Q: The target is an HPt domain-containing protein from Wenzhouxiangellaceae, possibly just one domain of it: MTKPLLCPSQLAEIRALEKVRPGFPEQMLALFGEAARESLDGCFGAWLSEDGPQLQSFAHRLKGTAASFGALELRQKAERLEIDAGRETPIERQRLTDIEQTIEATRQAYADWLSRT

The starting design is a 64-residue minibinder: MSIAKALLLALILYEKENGPISEKEALKVLRESFDFFNDLADDGDGEISEEEVEEVLEKVKKLV

Computed backbone of the complex, before any changes:
């Protein structure tokens, strides 16, 4: 059974907060996009500099962002990158571009979910 | 409380002190608060206290 892209219970929590503040779930989507992009850009920069500790740090931040938004697949990939960044094994650029694609898929799934109000 | 609720509370408290703010300002408050909340959740069980929200809000006010 493949892991869902987004955790249904966390999505439901975010949607329920619409009643407290109209537009809040959309603000959370915008926040996710900004936070995830910033961490990913950090990962690319660290990867280019061959700075393993820095890559580990940005992967950890991305993992936290994914966890906060119920982005299950992204969280798993960020956690794996964090672990691998602490090793001597080289990390291929494809690892980062795959994460970039997962971020975009996650953002699209959340936007689609919001549009089904 | 979850980070989503902590973010909402921070935004509510910020508007209580500063009056209604634009969507752009709201996003900036959320963005600055999120970095602090991520660090706090990482150090604990993933829960944010009301006291921690108030502490973060004081720091965010200096940045926005």
């Amino acid at each position: 059974m493949t892991k869902p892209l987004l955790c249904p219970s966390q999505l439901a929590e975010i949607r329920a907060l619409e009643k407290v503040r109209p537009g809040f779930p959309e603000q959370m989507l915008a926040l996710f996009g900004e936070a995830a992009r910033e961490s990913l850009d950090g990962c690319f920069g660290a990867w280019l500099s061959e700075d393993g500790p820095q890559l580990q740090s940005f992967a950890h931040r991305l993992k936290g962002t994914a966890a906060s938004f119920g982005a299950l697949e992204l969280r798993q990939k960020a956690e794996r990158l964090e672990i691998d960044a602490g090793r001597e094994t080289p990390i291929e650029r494809q690892r980062l571009t795959d994460i970039e694609q997962t971020i975009e898929a996650t953002r699209q799934a959340y936007a689609d979910w919001l549009s089904r109000t | 409380m979850s980070i989503a609720k902590a973010l909402l509370l921070a935004l509510i408290l910020y508007e209580k002190e500063n009056g209604p703010i634009s969507e752009k300002e709201a996003l900036k408050v959320l963005r600055e608060s999120f970095d602090f909340f991520n660090d706090l959740a990482d150090d604990g069980d993933g829960e944010i206290s009301e006291e921690e929200v108030e502490e973060v809000l004081e720091k965010v006010k200096k940045l926005v």

How does it sit?

A: All structures and binding outcomes here are computed, with nothing measured. The binder lays two helices against a largely helical surface. On its first helix, L7 and L8 meet a greasy patch formed by target L17, V20, F24 and M28, while binder K5 and E15 make salt bridges to target E13 and R21. On its second, L27, L30, R31 and F34 follow the target from F24 to E38. Binder F34 also reaches target T65, S68 and F69, and binder N38 and D42 meet target G64 and H60.

Q: The first step is I3S, at the start of the binder's first helix. What happens?

A: It is predicted to be damaging. Serine still touches target S68, as isoleucine does, but offers less nonpolar surface, which may be the cost. Elsewhere, target E34 trades its contact with binder L27 for a salt bridge to binder R31. The starting design remains the incumbent, the best so far and the base for the next substitution.

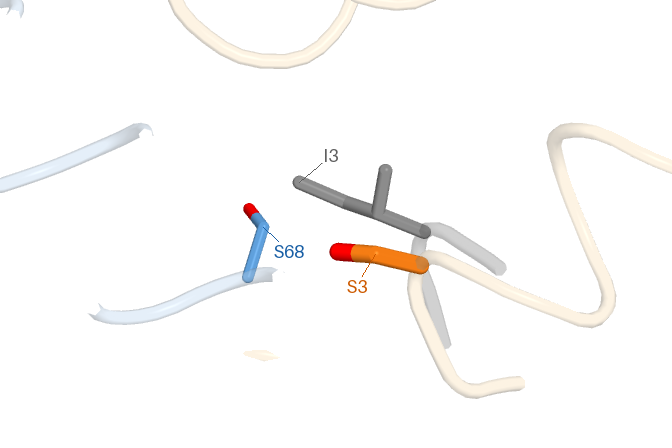
I3S beside target S68, with the old side chain gray, the new one orange and target residues blue. Here and below, any dashes link polar atoms that lie close in one sampled model; the text counts only contacts that most of the models share.

Q: What about L8R, further along that helix?

A: The modelled interaction gets weaker. Leucine nestles among target L17, V20, R21 and F24. Arginine instead pairs with target E13 and lies against A16 and V20. The pose shifts, and binder S2 and K5 lose their polar bonds to target E13. A charged group seems ill suited to the greasy patch, so leucine stays.

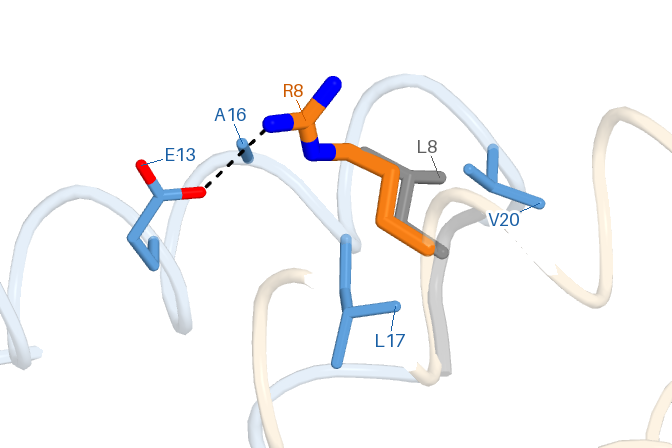
L8R with target E13, A16, L17 and V20, the old binder laid onto the new pose.

Q: And I12L, a turn later?

A: There is no appreciable predicted change. Isoleucine only grazes target V20, and leucine grazes V20 and R21. Such a peripheral position probably gains little from reshaping, and the incumbent stands.

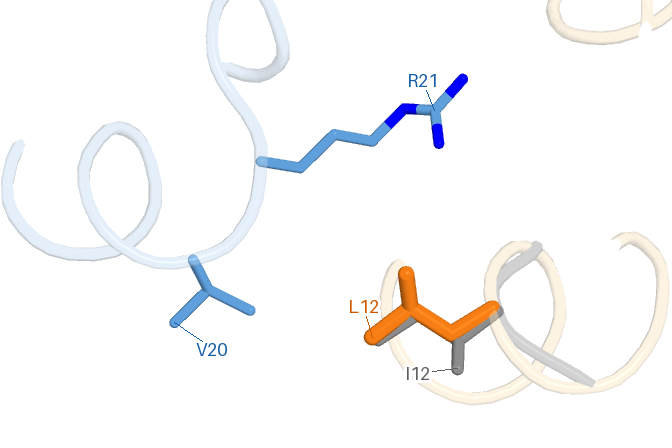
I12L near target V20 and R21.

Q: How does R31K fare on the second helix?

A: It is predicted to be tolerated, though it isn't adopted. Lysine preserves the salt bridge to target E38 and the contacts with target L31 and A35. It also touches target E34, which binder L27 lets go, and avoids arginine's closeness to the like-charged target R61. Either long, positive side chain appears to serve.

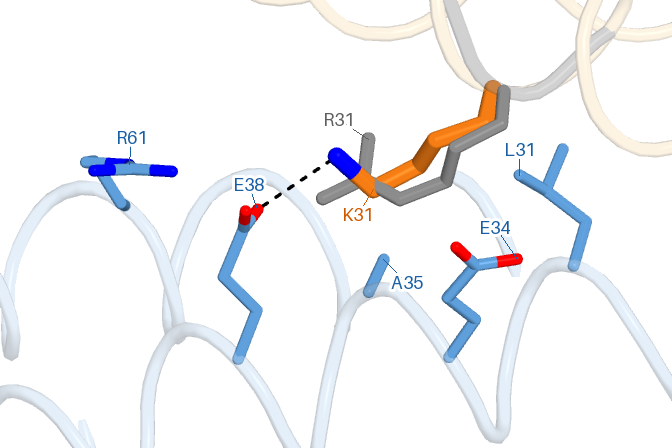
R31K among target L31, E34, A35, E38 and R61.

Q: What does L7F do on the first helix?

A: It gives a poorer predicted binder. Leucine rests against target M28, and the ring adds target F24 and L31. However, binder L30 loses target F24, binder R31 loses target A35, and binder F34 loses target S68. The extra bulk may disturb how the second helix sits. Leucine is retained.

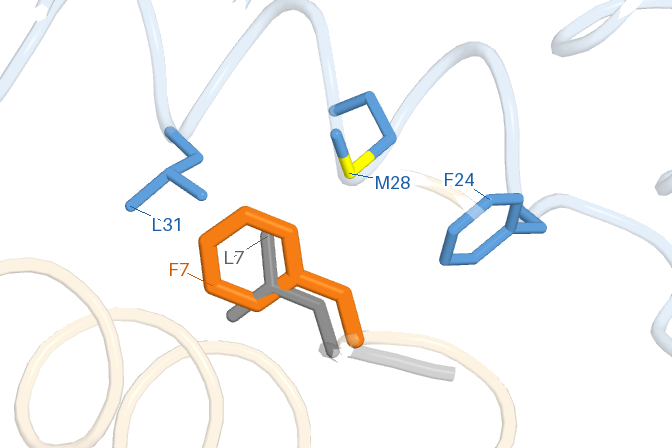
L7F with target F24, M28 and L31.

Q: And L30V, on the second helix?

A: That substitution is predicted to be damaging and is dropped. Leucine reaches target F24 and Q27, whereas valine meets only target L31. Its shorter reach is a likely cause, and branching next to the backbone also suits helices less well.

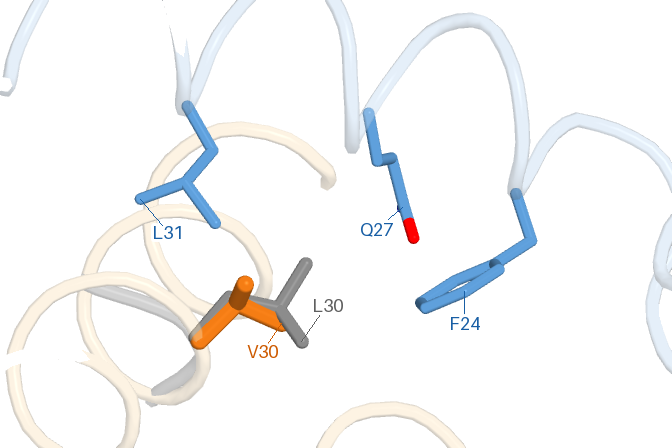
L30V with target F24, Q27 and L31.

Q: What of the same swap on the first helix, L11V?

A: The modelled interaction holds steady. Both side chains lean on target R21, so the smaller one apparently suffices here. The incumbent is unchanged.

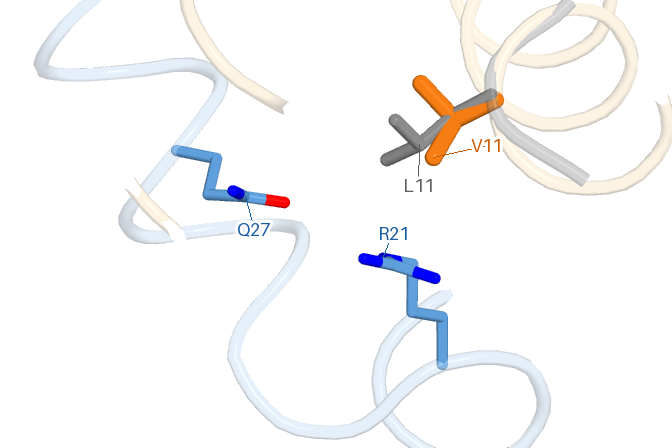
L11V near target R21 and Q27.

Q: How about L8Q?

A: L8Q is a poorer predicted binder. Glutamine keeps target L17, V20 and F24 and adds a hydrogen bond to the backbone of L17, but loses target R21. Together with the arginine result, this suggests that the patch prefers a nonpolar partner, even when a polar one finds a bond. Leucine stays.

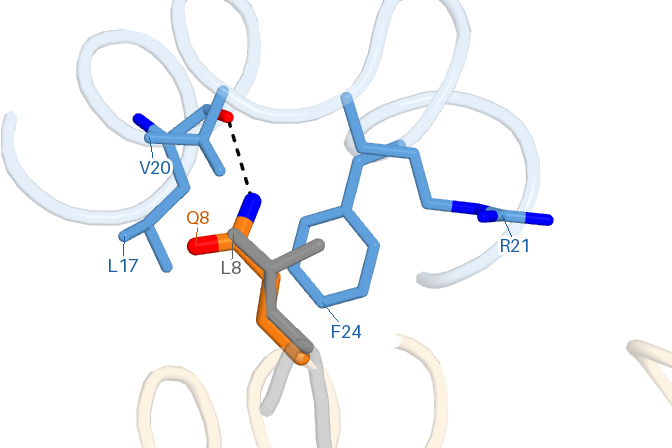
L8Q among target L17, V20, R21 and F24.

Q: What happens with N38L, late in the second helix?

A: It is predicted to be advantageous. Asparagine and leucine both lie against target G64, so the partner doesn't change. Glycine has no side chain and leaves an open spot on the target helix, which leucine may cover better without burying a polar amide. Leucine also favors helices. The N38L design becomes the incumbent.

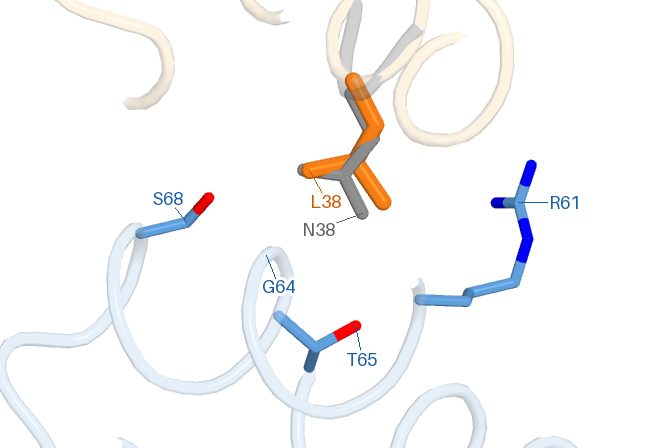
N38L by target R61, G64, T65 and S68.

Q: From there, what does L30E do?

A: The modelled interaction gets weaker. Leucine's firm contacts with target F24 and Q27 give way to glutamate merely brushing those residues and target L31. A new backbone hydrogen bond between binder E23 and target Q27 doesn't make up for it. A charge probably fits badly beside these nonpolar groups, and the substitution is discarded.

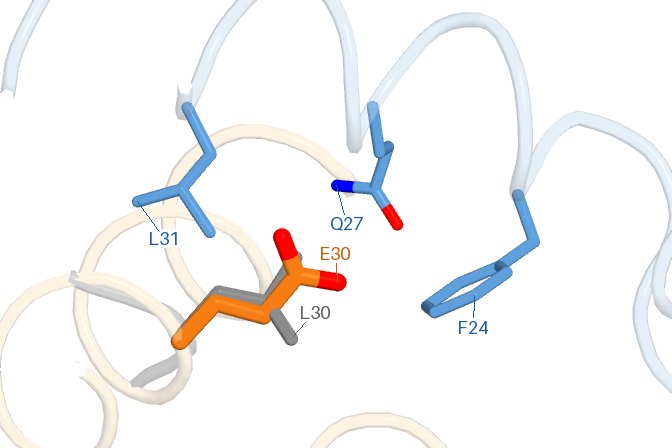
L30E near target F24, Q27 and L31.

Q: And L38G?

A: It is predicted to be severely damaging. Leucine's contact with target G64 disappears, and glycine finds no lasting partner. Leaving that spot uncovered and making the binder's helix more flexible could both contribute. The incumbent keeps L38.

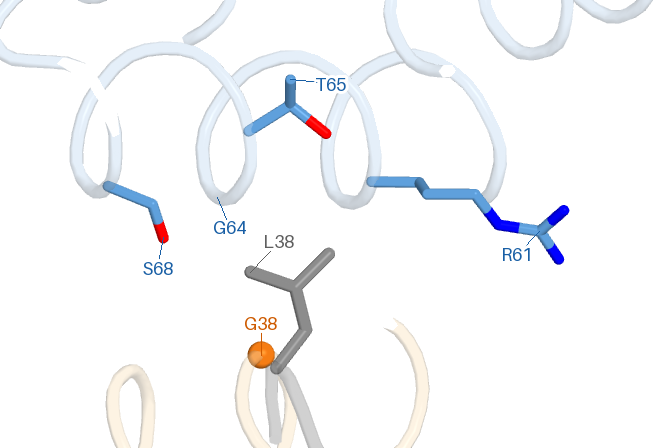
L38G by target R61, G64, T65 and S68.

Q: What about A26S, earlier in that helix?

A: It is neither a better nor a poorer predicted binder, and isn't kept. Alanine and serine both just skim target R21 and Q27, so the hydroxyl seems to add little. Binder I3 loses target S68 without evident cost.

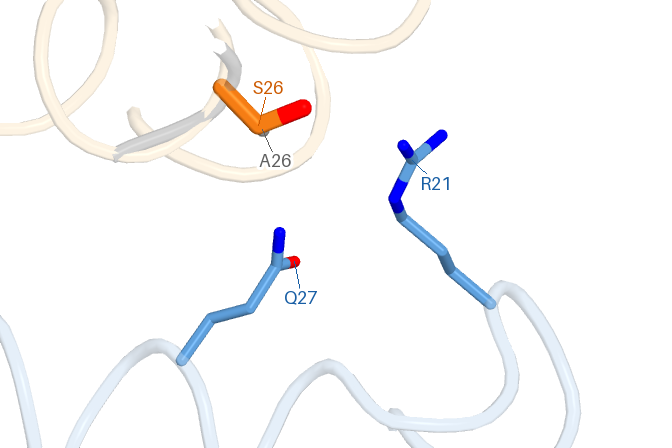
A26S near target R21 and Q27.

Q: How does S2E fare, in the binder's opening loop?

A: It is predicted to be tolerated. Serine's hydrogen bond to target E13 is replaced by two negative charges close together, and binder I3 and K5 lose some contact with the target. That sounds unfavorable, but a solvent-exposed chain end may accommodate it. Serine stays.

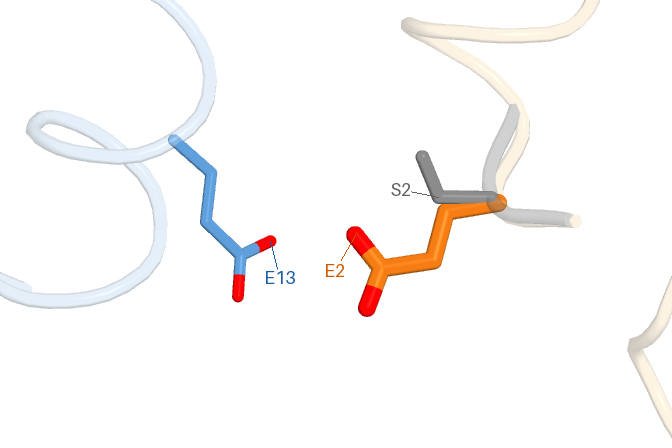
S2E beside target E13.

Q: And A26K?

A: The modelled interaction is essentially unchanged. Where alanine makes only glancing contact, lysine brings a positive charge near target R21. Binder L11 loses target R21, while binder E23 gains a hydrogen bond to target Q27. These effects may be small or may cancel, and the incumbent stands.

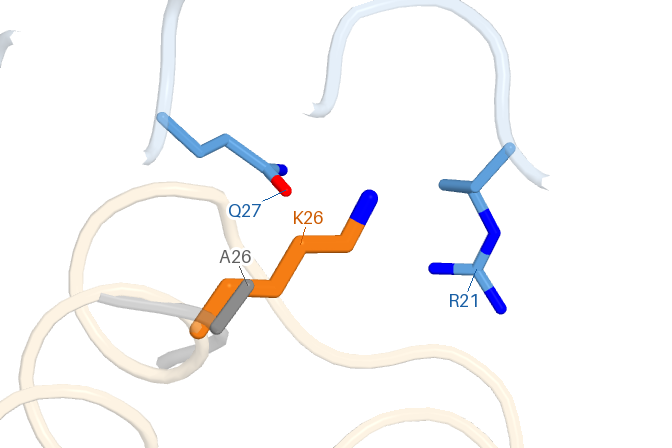
A26K near target R21 and Q27.

Q: What does A4Q do, early in the first helix?

A: It makes no real difference to predicted binding. Alanine hardly reaches target I14, L17, F24 and M28. Glutamine settles against I14 and M28 and hydrogen-bonds to the backbone of target S68. Binder I3, K5 and L30 lose contacts, however, perhaps offsetting the gain. There is evidently room here, but glutamine isn't adopted.

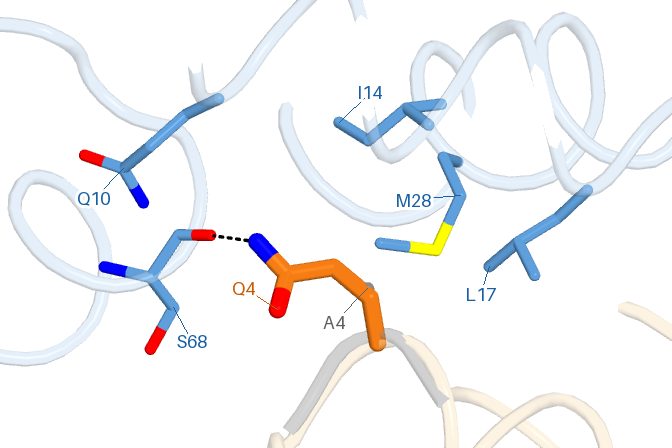
A4Q with target Q10, I14, L17, M28 and S68.

Q: And next door, K5S?

A: This is predicted to be tolerated. Lysine lies along target E13 and L17, which serine scarcely touches, so those contacts seem to contribute little. The incumbent keeps lysine.

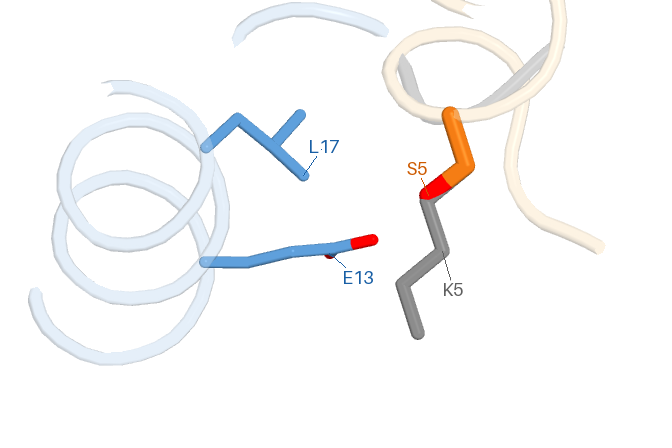
K5S near target E13 and L17.

Q: What about L30F?

A: The modelled interaction stays about level. Phenylalanine keeps leucine's contacts with target F24 and Q27 and adds M28, while binder I3 and L27 lose target S68 and E34. Unlike valine or glutamate, it combines reach with nonpolar character, which may explain why it can stand in. Leucine remains.

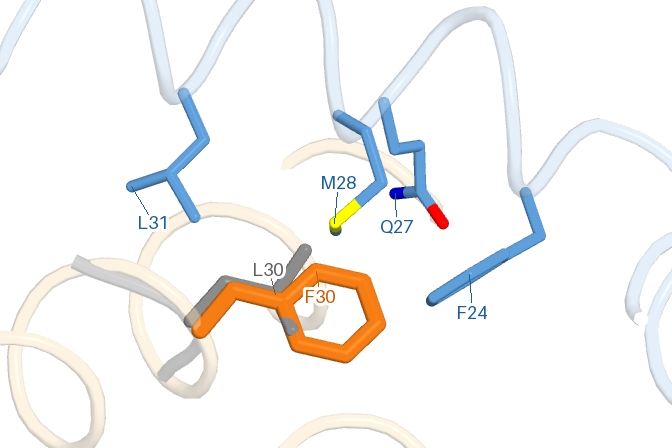
L30F with target F24, Q27, M28 and L31.

Q: How does A4I turn out?

A: It is a better predicted binder. In place of alanine's faint contacts, isoleucine fits against target I14, F24, M28 and F69. Binder L30 shifts from target F24 to M28, and binder I3 and K5 lose target S68 and L17. Since glutamine also extends into this space without a gain, the benefit probably comes from filling a hydrophobic pocket with a hydrophobic side chain. A4I joins N38L in the incumbent.

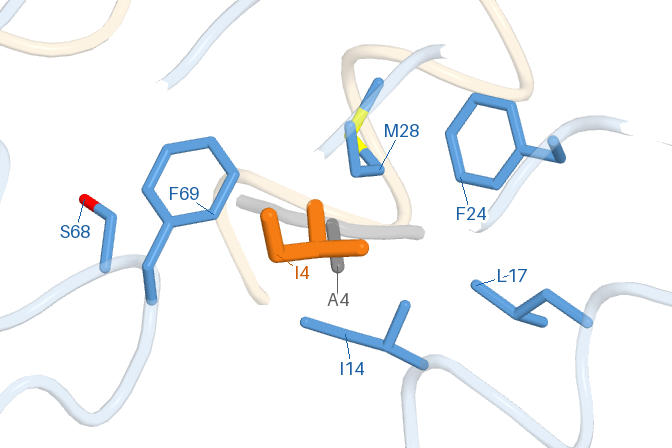
A4I among target I14, L17, F24, M28, S68 and F69.

Q: And L30Y on that design?

A: It is predicted to be tolerated, with no gain. Leucine now touches target Q27 and M28. Tyrosine keeps both, reaches target F24 and hydrogen-bonds to Q27, but binder I4 loses target M28. The two binder positions may compete for neighboring space. Leucine stays.

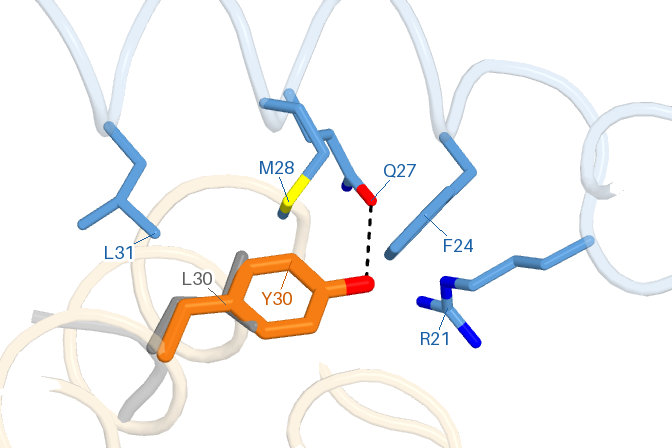
L30Y with target R21, F24, Q27, M28 and L31.

Q: Which design is best overall?

A: A4I+N38L, a better predicted binder than the start, with a confidently modelled interface: MSIIKALLLALILYEKENGPISEKEALKVLRESFDFFLDLADDGDGEISEEEVEEVLEKVKKLV

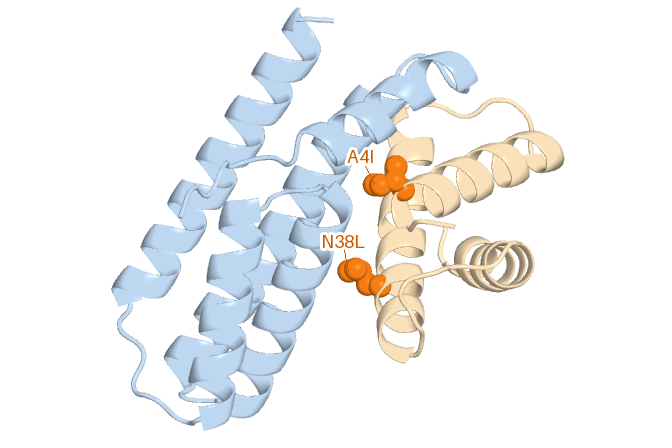
The whole final complex, with the target pale blue, the binder pale orange and the A4I and N38L side chains as orange spheres.

Q: What does this target want from a binder?

A: The predictions favor well-fitted nonpolar side chains. On the binder, that means isoleucine at 4 for the pocket of target I14, F24, M28 and F69, leucine at 8 against target L17, V20 and F24, and leucine at 38 over target G64. Binder position 30 accepts leucine or an aromatic ring, while 7 does better with leucine than phenylalanine.

Binder position 31 takes either arginine or lysine opposite target E38. Binder L27 and F34 supply further packing, binder E15 and D35 pair with target R61 or R21 (E15 with R21, D35 with R61), and binder D42 bonds to target H60, though no step tests these. Binder positions 2, 5, 11, 12 and 26 tolerate the substitutions tried.

The predictions argue against serine at binder position 3, polar or charged side chains at 8, valine or glutamate at 30, and especially glycine at 38. An extra hydrogen bond or salt bridge alone is no assurance of stronger modelled binding.